Client: A lone tryptophan sits among the strands of this site on a cupin from Actinomycetes. What does the surface ask of an antibody Fv?

Target: MTRVRRLADVDVPVEALPSDEVVAGAPAAGTVALATIGGAEVGLWRMTEGTATDVEVDEAFVVLSGRATIRFAGGEAIEIASGDLVTLVAGERTEWTVHEALTKLYVA

Starting Fv: VH: QVQLVQSGAEVKKPGSSVKVSCKASGGIFEQYVIHWVRQAPGQGLEWIGRIQIQIDETNYNQKFKGRATITADKSTSTAYMELSSLRSEDTAVYYCARGQGHLRLPLDYWGQGTLVTVSS VL: QIQLTQSPSSLSASVGDRVTITCSASSSIRYLYWYQQKPGKAPKAWIYYASNLQSGVPSRFSGSGSGTDYTLTISSLQPEDFATYYCQQSERHLSTFGGGTKVEIK

This is the structural model for those sequences.
Amino acid sequence: MTRVRRLADVDVPVEALPSDEVVAGAPAAGTVALATIGGAEVGLWRMTEGTATDVEVDEAFVVLSGRATIRFAGGEAIEIASGDLVTLVAGERTEWTVHEALTKLYVA
Amino acid sequence: QVQLVQSGAEVKKPGSSVKVSCKASGGIFEQYVIHWVRQAPGQGLEWIGRIQIQIDETNYNQKFKGRATITADKSTSTAYMELSSLRSEDTAVYYCARGQGHLRLPLDYWGQGTLVTVSS
Amino acid sequence: QIQLTQSPSSLSASVGDRVTITCSASSSIRYLYWYQQKPGKAPKAWIYYASNLQSGVPSRFSGSGSGTDYTLTISSLQPEDFATYYCQQSERHLSTFGGGTKVEIK
């Protein structure tokens, strides 16, 4: 097991999101798992420009690069960018608009 | 789209081992979590274990720990499950199925199943 | 290991009936899944996160629950709903299935 990972050097391959999730554009997403700690997965997730819907899991993440707006079913919207720590609650319905391809470090 | 194609049926003697393969296509294989689930004739689904391919992490149903070994070969996009010290009660259809780790998605794509028959 | 208890183990009902099946967990879980399996076929993902229908699942199906108690409901049973339904959980990457509920059409 490698103790140190240079996250800037970790590629996150992406593929087109399912069409029934896509609202606008042609967003693609992918995940690279890096470790498991206490039953939670630590990894990188990337999404390219576009708008897609999702149903969230319990998660905390830090945005490493990119920008997005997350809209929640209750009407709340948040703007996120590099350096932001975000928490999501299982079952939340969201719409992600990625303005600049986004990579996040997640624990979920 | 994503497909999981399993190896063919096997007839085995008690005490031997079986290795079932599960070849994936239509996605990014290393992003998958592959589960193995079996179903004895007339019985329910029984979870054997899983592999998170990117970090080569396995978790097993305690019932099978020591007998089951789950592996993956990224170069061929193929997952494997090996079950050793076979007994007649291991006769079942063995399924592989995909669940994506981070999103905790359901087992959304299943292989066709592999019948393993253990008889003297 | 988290045990999932499904009830009933089997049932028979008429076309058009409302059918409810339950899944009880031995301790609290966050993500409950339902699968439909027809004889001779692999299971199909049906409901995820307790209440979200997989693509292509008819709207007569619904799911509910949280914590330890979950239900799957078919509002008006159709002949194609003859199948066995399984619940599943995967807390801490250790999964279990319920024992299944076989639904037969009278």
């Amino acid at each position: 097991m490698t103790r140190v990972r240079r996250l800037a050097d970790v590629d996150v391959p992406v593929e087109a999101l399912p069409s029934d999730e896509v609202v606008a554009g042609a967003p693609a997403a992918g995940t690279v798992a890096l470790a498991t700690i206490g039953g939670a997965e630590v990894g990188l997730w990337r999404m390219t420009e576009g708008t897609a819907t999702d149903v969230e899991v319990d998660e905390a993440f830090v945005v490493l690069s990119g920008r997005a707006t997350i809209r929640f079913a209750g009407g709340e919207a948040i703007e996120i960018a590099s350096g932001d720590l975000v928490t999501l609650v299982a079952g939340e319905r969201t719409e992600w608009t990625v303005h600049e391809a986004l990579t996040k470090l997640y624990v979920a | 789209q994503v497909q999981l194609v399993q190896s063919g049926a096997e007839v085995k003697k008690p005490g031997s081992s079986v290795k079932v393969s599960c070849k994936a296509s239509g996605g990014i294989f290393e992003q998958y979590v592959i589960h193995w689930v079996r179903q004895a004739p007339g019985q329910g689904l029984e979870w054997i274990g899983r592999i998170q391919i990117q970090i080569d992490e396995t978790n097993y149903n305690q019932k099978f720990k020591g007998r089951a070994t789950i592996t993956a070969d990224k170069s061929t996009s193929t997952a494997y499950m090996e079950l050793s010290s076979l007994r007649s009660e291991d006769t079942a259809v063995y399924y592989c199925a995909r669940g994506q780790g981070h999103l905790r998605l359901p087992l959304d794509y299943w292989g066709q199943g592999t019948l393993v028959t253990v008889s003297s | 290991q988290i045990q999932l208890t499904q009830s009933p183990s089997s049932l028979s009902a008429s076309v058009g009936d409302r059918v409810t099946i339950t899944c009880s967990a031995s301790s609290s879980i966050r993500y409950l899944y339902w699968y439909q399996q027809k004889p001779g076929k692999a299971p199909k993902a049906w409901i995820y996160y307790a209440s979200n229908l997989q693509s292509g699942v008819p709207s007569r199906f619904s799911g509910s629950g949280s914590g330890t108690d979950y239900t799957l409901t078919i509002s008006s049973l159709q002949p194609e709903d003859f199948a066995t339904y399984y619940c599943q959980q995967s807390e801490r990457h250790l999964s279990t299935f319920g024992g299944g509920t076989k639904v037969e059409i009278k």

Consultant: Every outcome here is inferred from predicted structures; nothing is measured. Binder residues carry HC or LC for heavy or light chain, and all others are the target's. Numbering is sequential along each chain.

Client: LC His93 in CDR-L3 rests against Gly39 and hydrogen-bonds to its backbone. Would LC His93Phe hurt predicted binding?

Consultant: No, it should help, and this variant becomes the template, the design that subsequent substitutions are made on and compared with. The hydrogen bond goes, but the ring spreads over Thr36, Gly39, Ala40 and Glu41, while HC Arg104 picks up the Gly39 backbone. Broader coverage may be one way to improve on histidine.

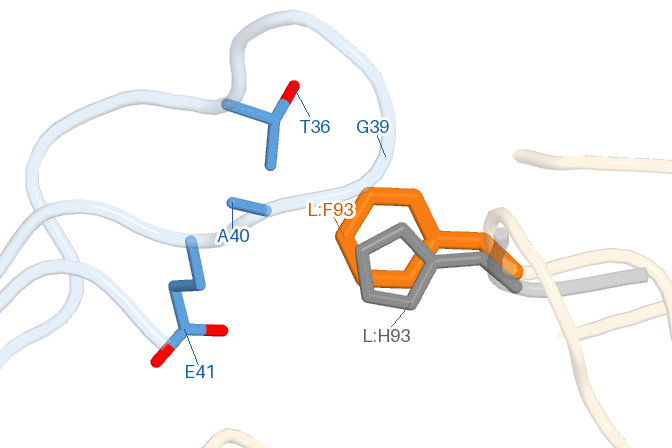
LC His93Phe beside Thr36, Gly39, Ala40 and Glu41, with the old side chain gray, the new orange and target residues blue. Only one of the repeated predictions is pictured each time, with dashes for its possible hydrogen bonds; the text counts only contacts that most of the models share.

Client: LC Tyr49 in CDR-L2 lies against Val55 and Val57. Claim: LC Tyr49Ser is a better predicted binder than the template. Agree or disagree?

Consultant: Disagree; it's expected to be about equal, so the template stays. Serine only grazes Val55 and Gly91, but neighbouring LC Tyr48 now meets Val55, which may compensate.

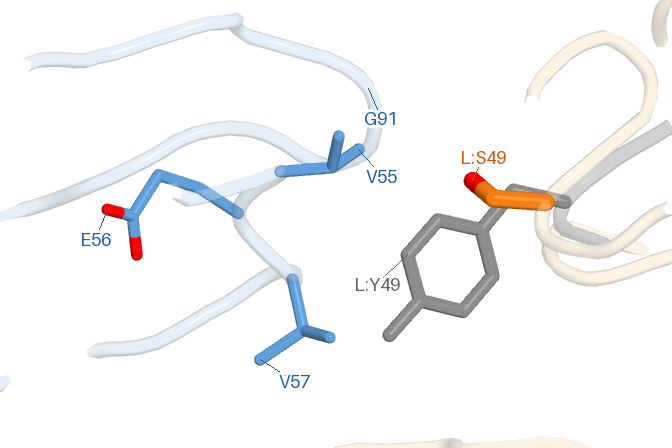
LC Tyr49Ser beside Val55, Val57 and Gly91.

Client: HC Gln31 in CDR-H1 hydrogen-bonds to the backbones of Pro13 and Thr31, and leans on the latter. Assume HC Gln31Trp were introduced. Is binding predicted to drop?

Consultant: Yes, it's predicted to drop sharply. Tryptophan touches Pro13 but makes neither bond, and HC Arg104 loses Gly39 and Val57. A slim amide probably fits these backbone groups in a way the bulky indole cannot.

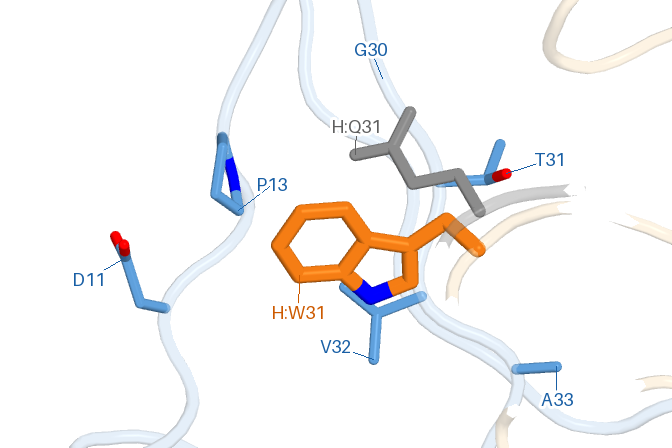
HC Gln31Trp beside Pro13, Gly30 and Thr31.

Client: LC Tyr31 in CDR-L1 contacts Val57 and Ala90 and hydrogen-bonds to the Asp58 backbone. Does LC Tyr31Lys sacrifice predicted binding strength?

Consultant: No, modelled strength is preserved, and the template stays. Lysine finds no stable partner, but HC Leu103 meets Val57, LC Tyr48 meets Val55, and LC Ser55 bonds to Asp20. Together these may offset the loss.

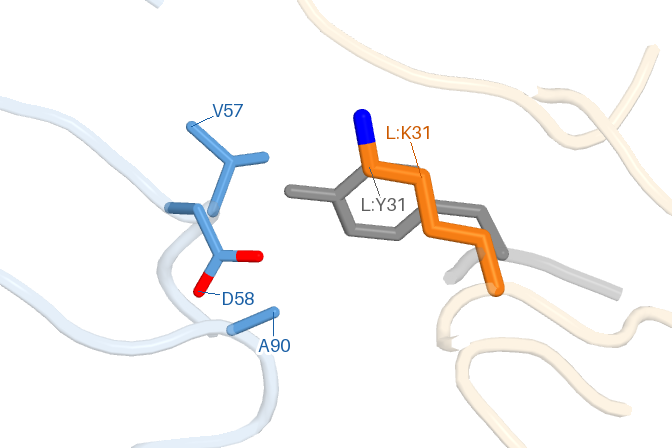
LC Tyr31Lys beside Val57, Asp58 and Ala90.

Client: LC Tyr31Ile replaces that same tyrosine with a branched hydrocarbon. Claim: variant and template are predicted to bind about equally. True or false?

Consultant: False; the variant is predicted to bind worse. Isoleucine also has no lasting contact. The Val55 and Asp20 gains recur, but the Val57 gain doesn't, and HC His102 loses Thr31. Those differences may separate it from lysine.

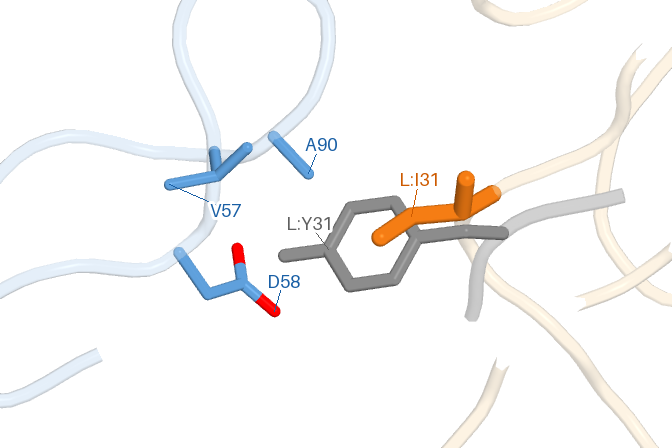
LC Tyr31Ile beside Val57, Asp58 and Ala90.

Client: LC Phe93 covers Thr36, Gly39, Ala40 and Glu41. Would LC Phe93Tyr hurt how the modelled binder sticks?

Consultant: Yes, it's predicted to hurt. Tyrosine keeps Thr36 and Gly39 but leaves Ala40 and Glu41, and LC Arg92 comes off Gly39. The added hydroxyl perhaps prevents the ring from seating as before.

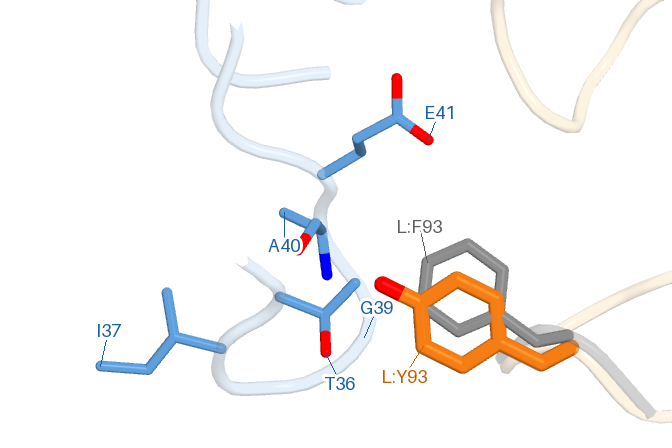
LC Phe93Tyr beside Thr36, Gly39, Ala40 and Glu41.

Client: HC Ile55 in CDR-H2 lies along Ala33, Leu34 and Ala35. Suppose I claim HC Ile55Tyr beats the template in predicted binding. Do you agree?

Consultant: I disagree; it's predicted to bind far worse. Tyrosine retains Leu34 and Ala35 but loses Ala33, and HC Gln52 gives up its hydrogen bond to Glu41. This nonpolar stretch of strand seems to suit a compact aliphatic side chain.

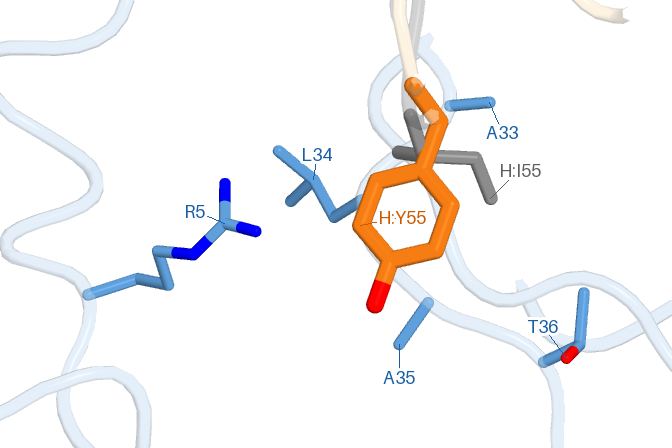
HC Ile55Tyr beside Ala33, Leu34 and Ala35.

Client: Assume LC Phe93Lys removed the ring lying over Thr36 and Gly39 through Glu41. Is binding predicted to drop?

Consultant: No, it's predicted to stay level, and the template keeps phenylalanine. Lysine touches and hydrogen-bonds to Thr36, while HC Arg104 gains a salt bridge with Glu41. Polar interactions apparently can stand in for the ring's coverage.

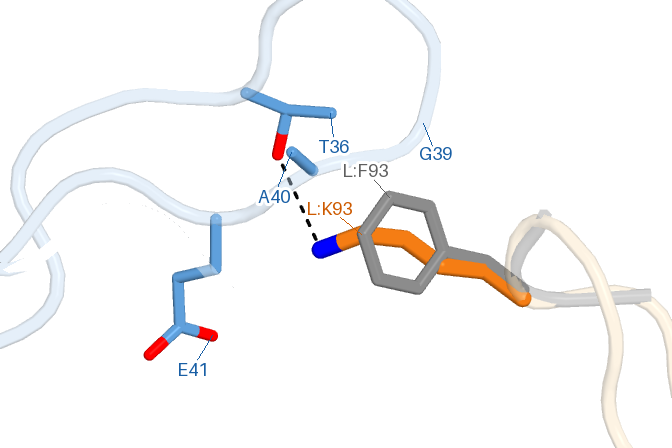
LC Phe93Lys beside Thr36, Gly39, Ala40 and Glu41.

Client: Back to the isoleucine against Ala33, Leu34 and Ala35. Does HC Ile55Lys sacrifice computed binding strength?

Consultant: Yes, the predicted loss is large. Yet lysine keeps those contacts and adds a hydrogen bond to Thr36 and a salt bridge with Glu41. Meanwhile HC Gln52 loses its bond to Glu41, and HC Glu57 its packing against Thr36. The new bonds probably fail to repay those losses and the cost of placing a charge against nonpolar surface.

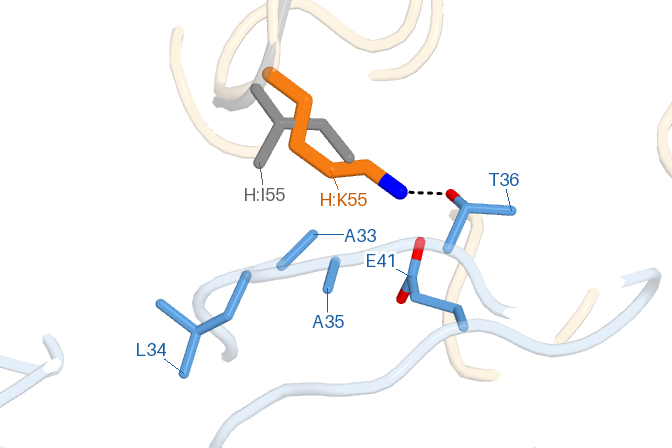
HC Ile55Lys beside Ala33, Leu34, Ala35, Thr36 and Glu41.

Client: LC Tyr31Phe removes the hydroxyl from the tyrosine contacting Val57, Ala90 and the Asp58 backbone. True or false: predicted binding about equals the template's?

Consultant: False; it's predicted to be far worse. The ring keeps only Ala90, losing Val57 and the Asp58 bond. The hydroxyl may anchor the ring, though the contacts don't explain why phenylalanine fares so much worse than lysine.

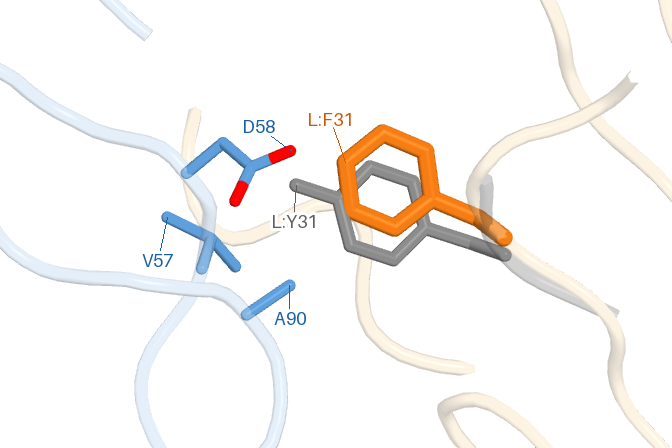
LC Tyr31Phe beside Val57, Asp58 and Ala90.

Client: HC Leu103 in CDR-H3 just brushes Val57. Would HC Leu103Lys hurt predicted binding?

Consultant: No, it should actually help, and it joins LC Phe93 in the template. Lysine forms a salt bridge with Asp54. A long, positively charged side chain likely makes use of an acidic patch that leucine cannot engage.

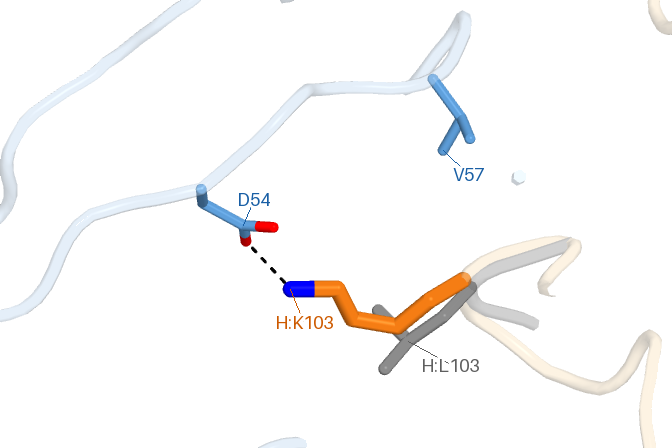
HC Leu103Lys beside Asp54 and Val57.

Client: HC Gly27 in CDR-H1 has only glancing contact with Glu15. Claim: HC Gly27Asn is a better predicted binder than the template. Agree or disagree?

Consultant: Agree, it's predicted to bind better, and it's carried forward. Asparagine itself still hardly reaches Glu15. Elsewhere, HC Tyr32 hydrogen-bonds to Glu15 and HC Gln100 to Thr31, while LC Arg30 forms a salt bridge with Asp58. The benefit looks indirect, perhaps because replacing flexible glycine settles the loop.

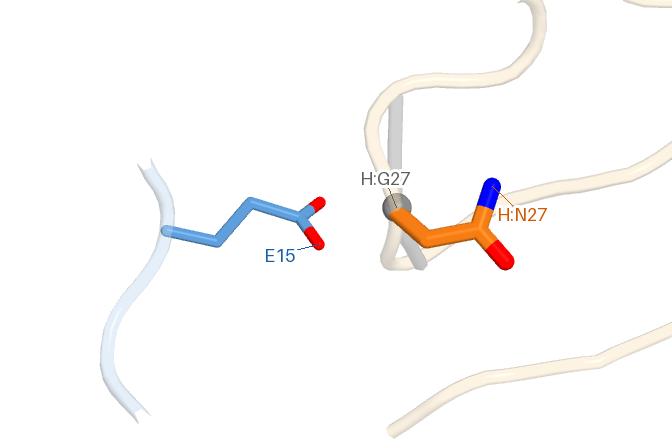
HC Gly27Asn beside Glu15.

Client: HC Lys103 now has salt bridges with Asp54 and Glu56, plus a hydrogen bond to the Val55 backbone. With HC Lys103Trp, is binding predicted to drop?

Consultant: Yes, it's predicted to drop. Tryptophan bonds to the Ala108 backbone instead, and CDR-H1 loses contacts with Glu15, Gly30 and Thr31. Giving up the charge pairing is the likely cost, possibly compounded by a shift to accommodate the ring.

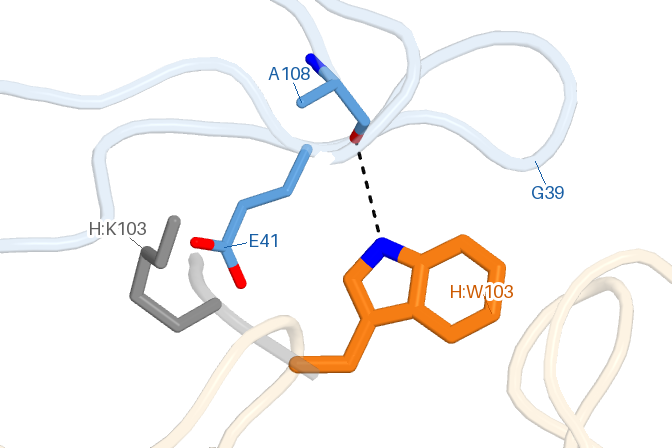
HC Lys103Trp beside Gly39, Glu41 and Ala108, with the old binder laid onto the new pose.

Client: LC Arg92 in CDR-L3 hydrogen-bonds to the Gly38 backbone and rests on Gly39. Does LC Arg92Tyr sacrifice predicted strength?

Consultant: No, computed strength is preserved, and the template keeps arginine. Tyrosine lies against both glycines, whose lack of side chains leaves room for a ring. That packing may balance the lost hydrogen bond.

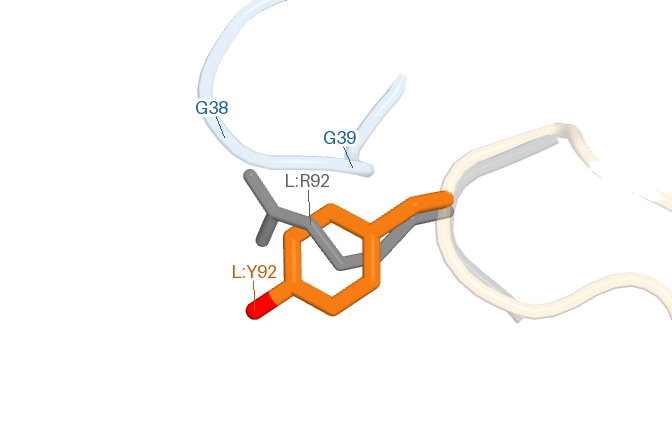
LC Arg92Tyr beside Gly38 and Gly39.

Client: HC His102 in CDR-H3 nestles against Thr31, Tyr106 and the site's tryptophan, Trp45. It hydrogen-bonds to Glu59 and, through its own backbone, to Glu41. Claim: HC His102Met and the template are expected to bind about equally. True or false?

Consultant: False; the variant is predicted to bind far worse. Methionine still touches Trp45 and Tyr106, but loses Thr31 and the hydrogen bonds. This spot seems to need polar bonding as well as packing, and histidine's ring offers both.

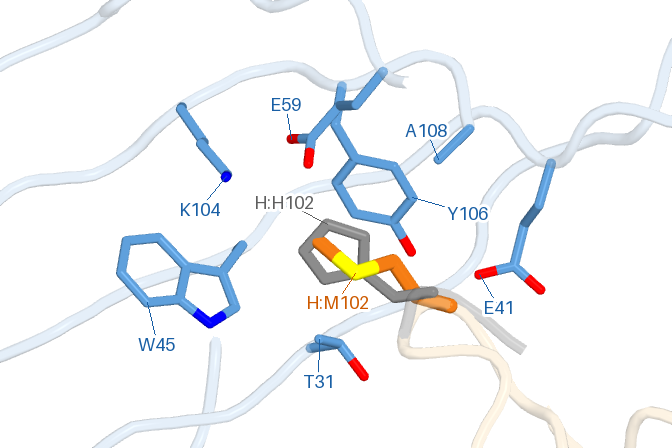
HC His102Met beside Thr31, Glu41, Trp45, Glu59 and Tyr106.

Client: HC Ile28 in CDR-H1 sits against Pro13 and Glu15, with its own backbone bonded to Glu15. Would HC Ile28Arg hurt modelled binding?

Consultant: Yes, it's predicted to hurt. Arginine still touches both residues and bonds to the Pro13 backbone, but Glu15 loses its hydrogen bonds to this position and to HC Tyr32. The longer, charged side chain may disturb how the loop sits.

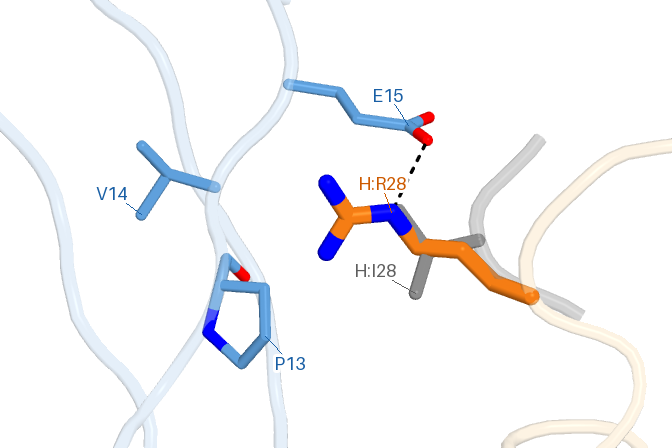
HC Ile28Arg beside Pro13, Val14 and Glu15.

Client: Which design comes out best overall?

Consultant: The one carrying LC His93Phe + HC Leu103Lys + HC Gly27Asn, which is predicted to bind far better than the start, with a confidently modelled interface.

Its sequence: VH: QVQLVQSGAEVKKPGSSVKVSCKASGNIFEQYVIHWVRQAPGQGLEWIGRIQIQIDETNYNQKFKGRATITADKSTSTAYMELSSLRSEDTAVYYCARGQGHKRLPLDYWGQGTLVTVSS VL: QIQLTQSPSSLSASVGDRVTITCSASSSIRYLYWYQQKPGKAPKAWIYYASNLQSGVPSRFSGSGSGTDYTLTISSLQPEDFATYYCQQSERFLSTFGGGTKVEIK

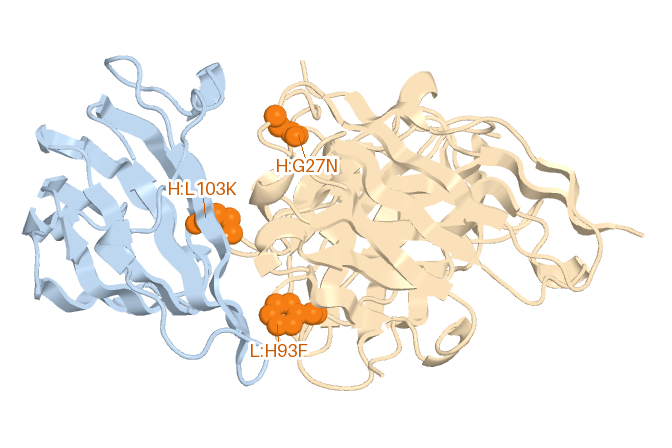
The whole final complex, with the target pale blue, the binder pale orange and side chains that differ from the start as orange spheres.

Client: So what does this target want from a binder?

Consultant: The predictions favor an interface carried by HC His102 against Trp45, Tyr106 and Glu59, compact nonpolar HC Ile55 along Ala33 to Ala35, and the amide of HC Gln31 bonded to target backbone. They also favor positively charged HC Lys103 by Asp54 and Glu56, aliphatic HC Ile28 by Pro13, and HC Asn27, apparently as loop support.

On the light chain they favor LC Tyr31 with its hydroxyl and LC Phe93 without one, although lysine does about as well at either position. LC Tyr49 tolerates serine, and LC Arg92 tolerates tyrosine.

They argue against bulky aromatics in place of HC Gln31, HC Ile55 or HC Lys103, positive charge in place of HC Ile28 or HC Ile55, and nonpolar replacements for HC His102 or LC Tyr31. They also favor weighing each new bond against what its neighbours lose, since even an added salt bridge can accompany much weaker predicted binding.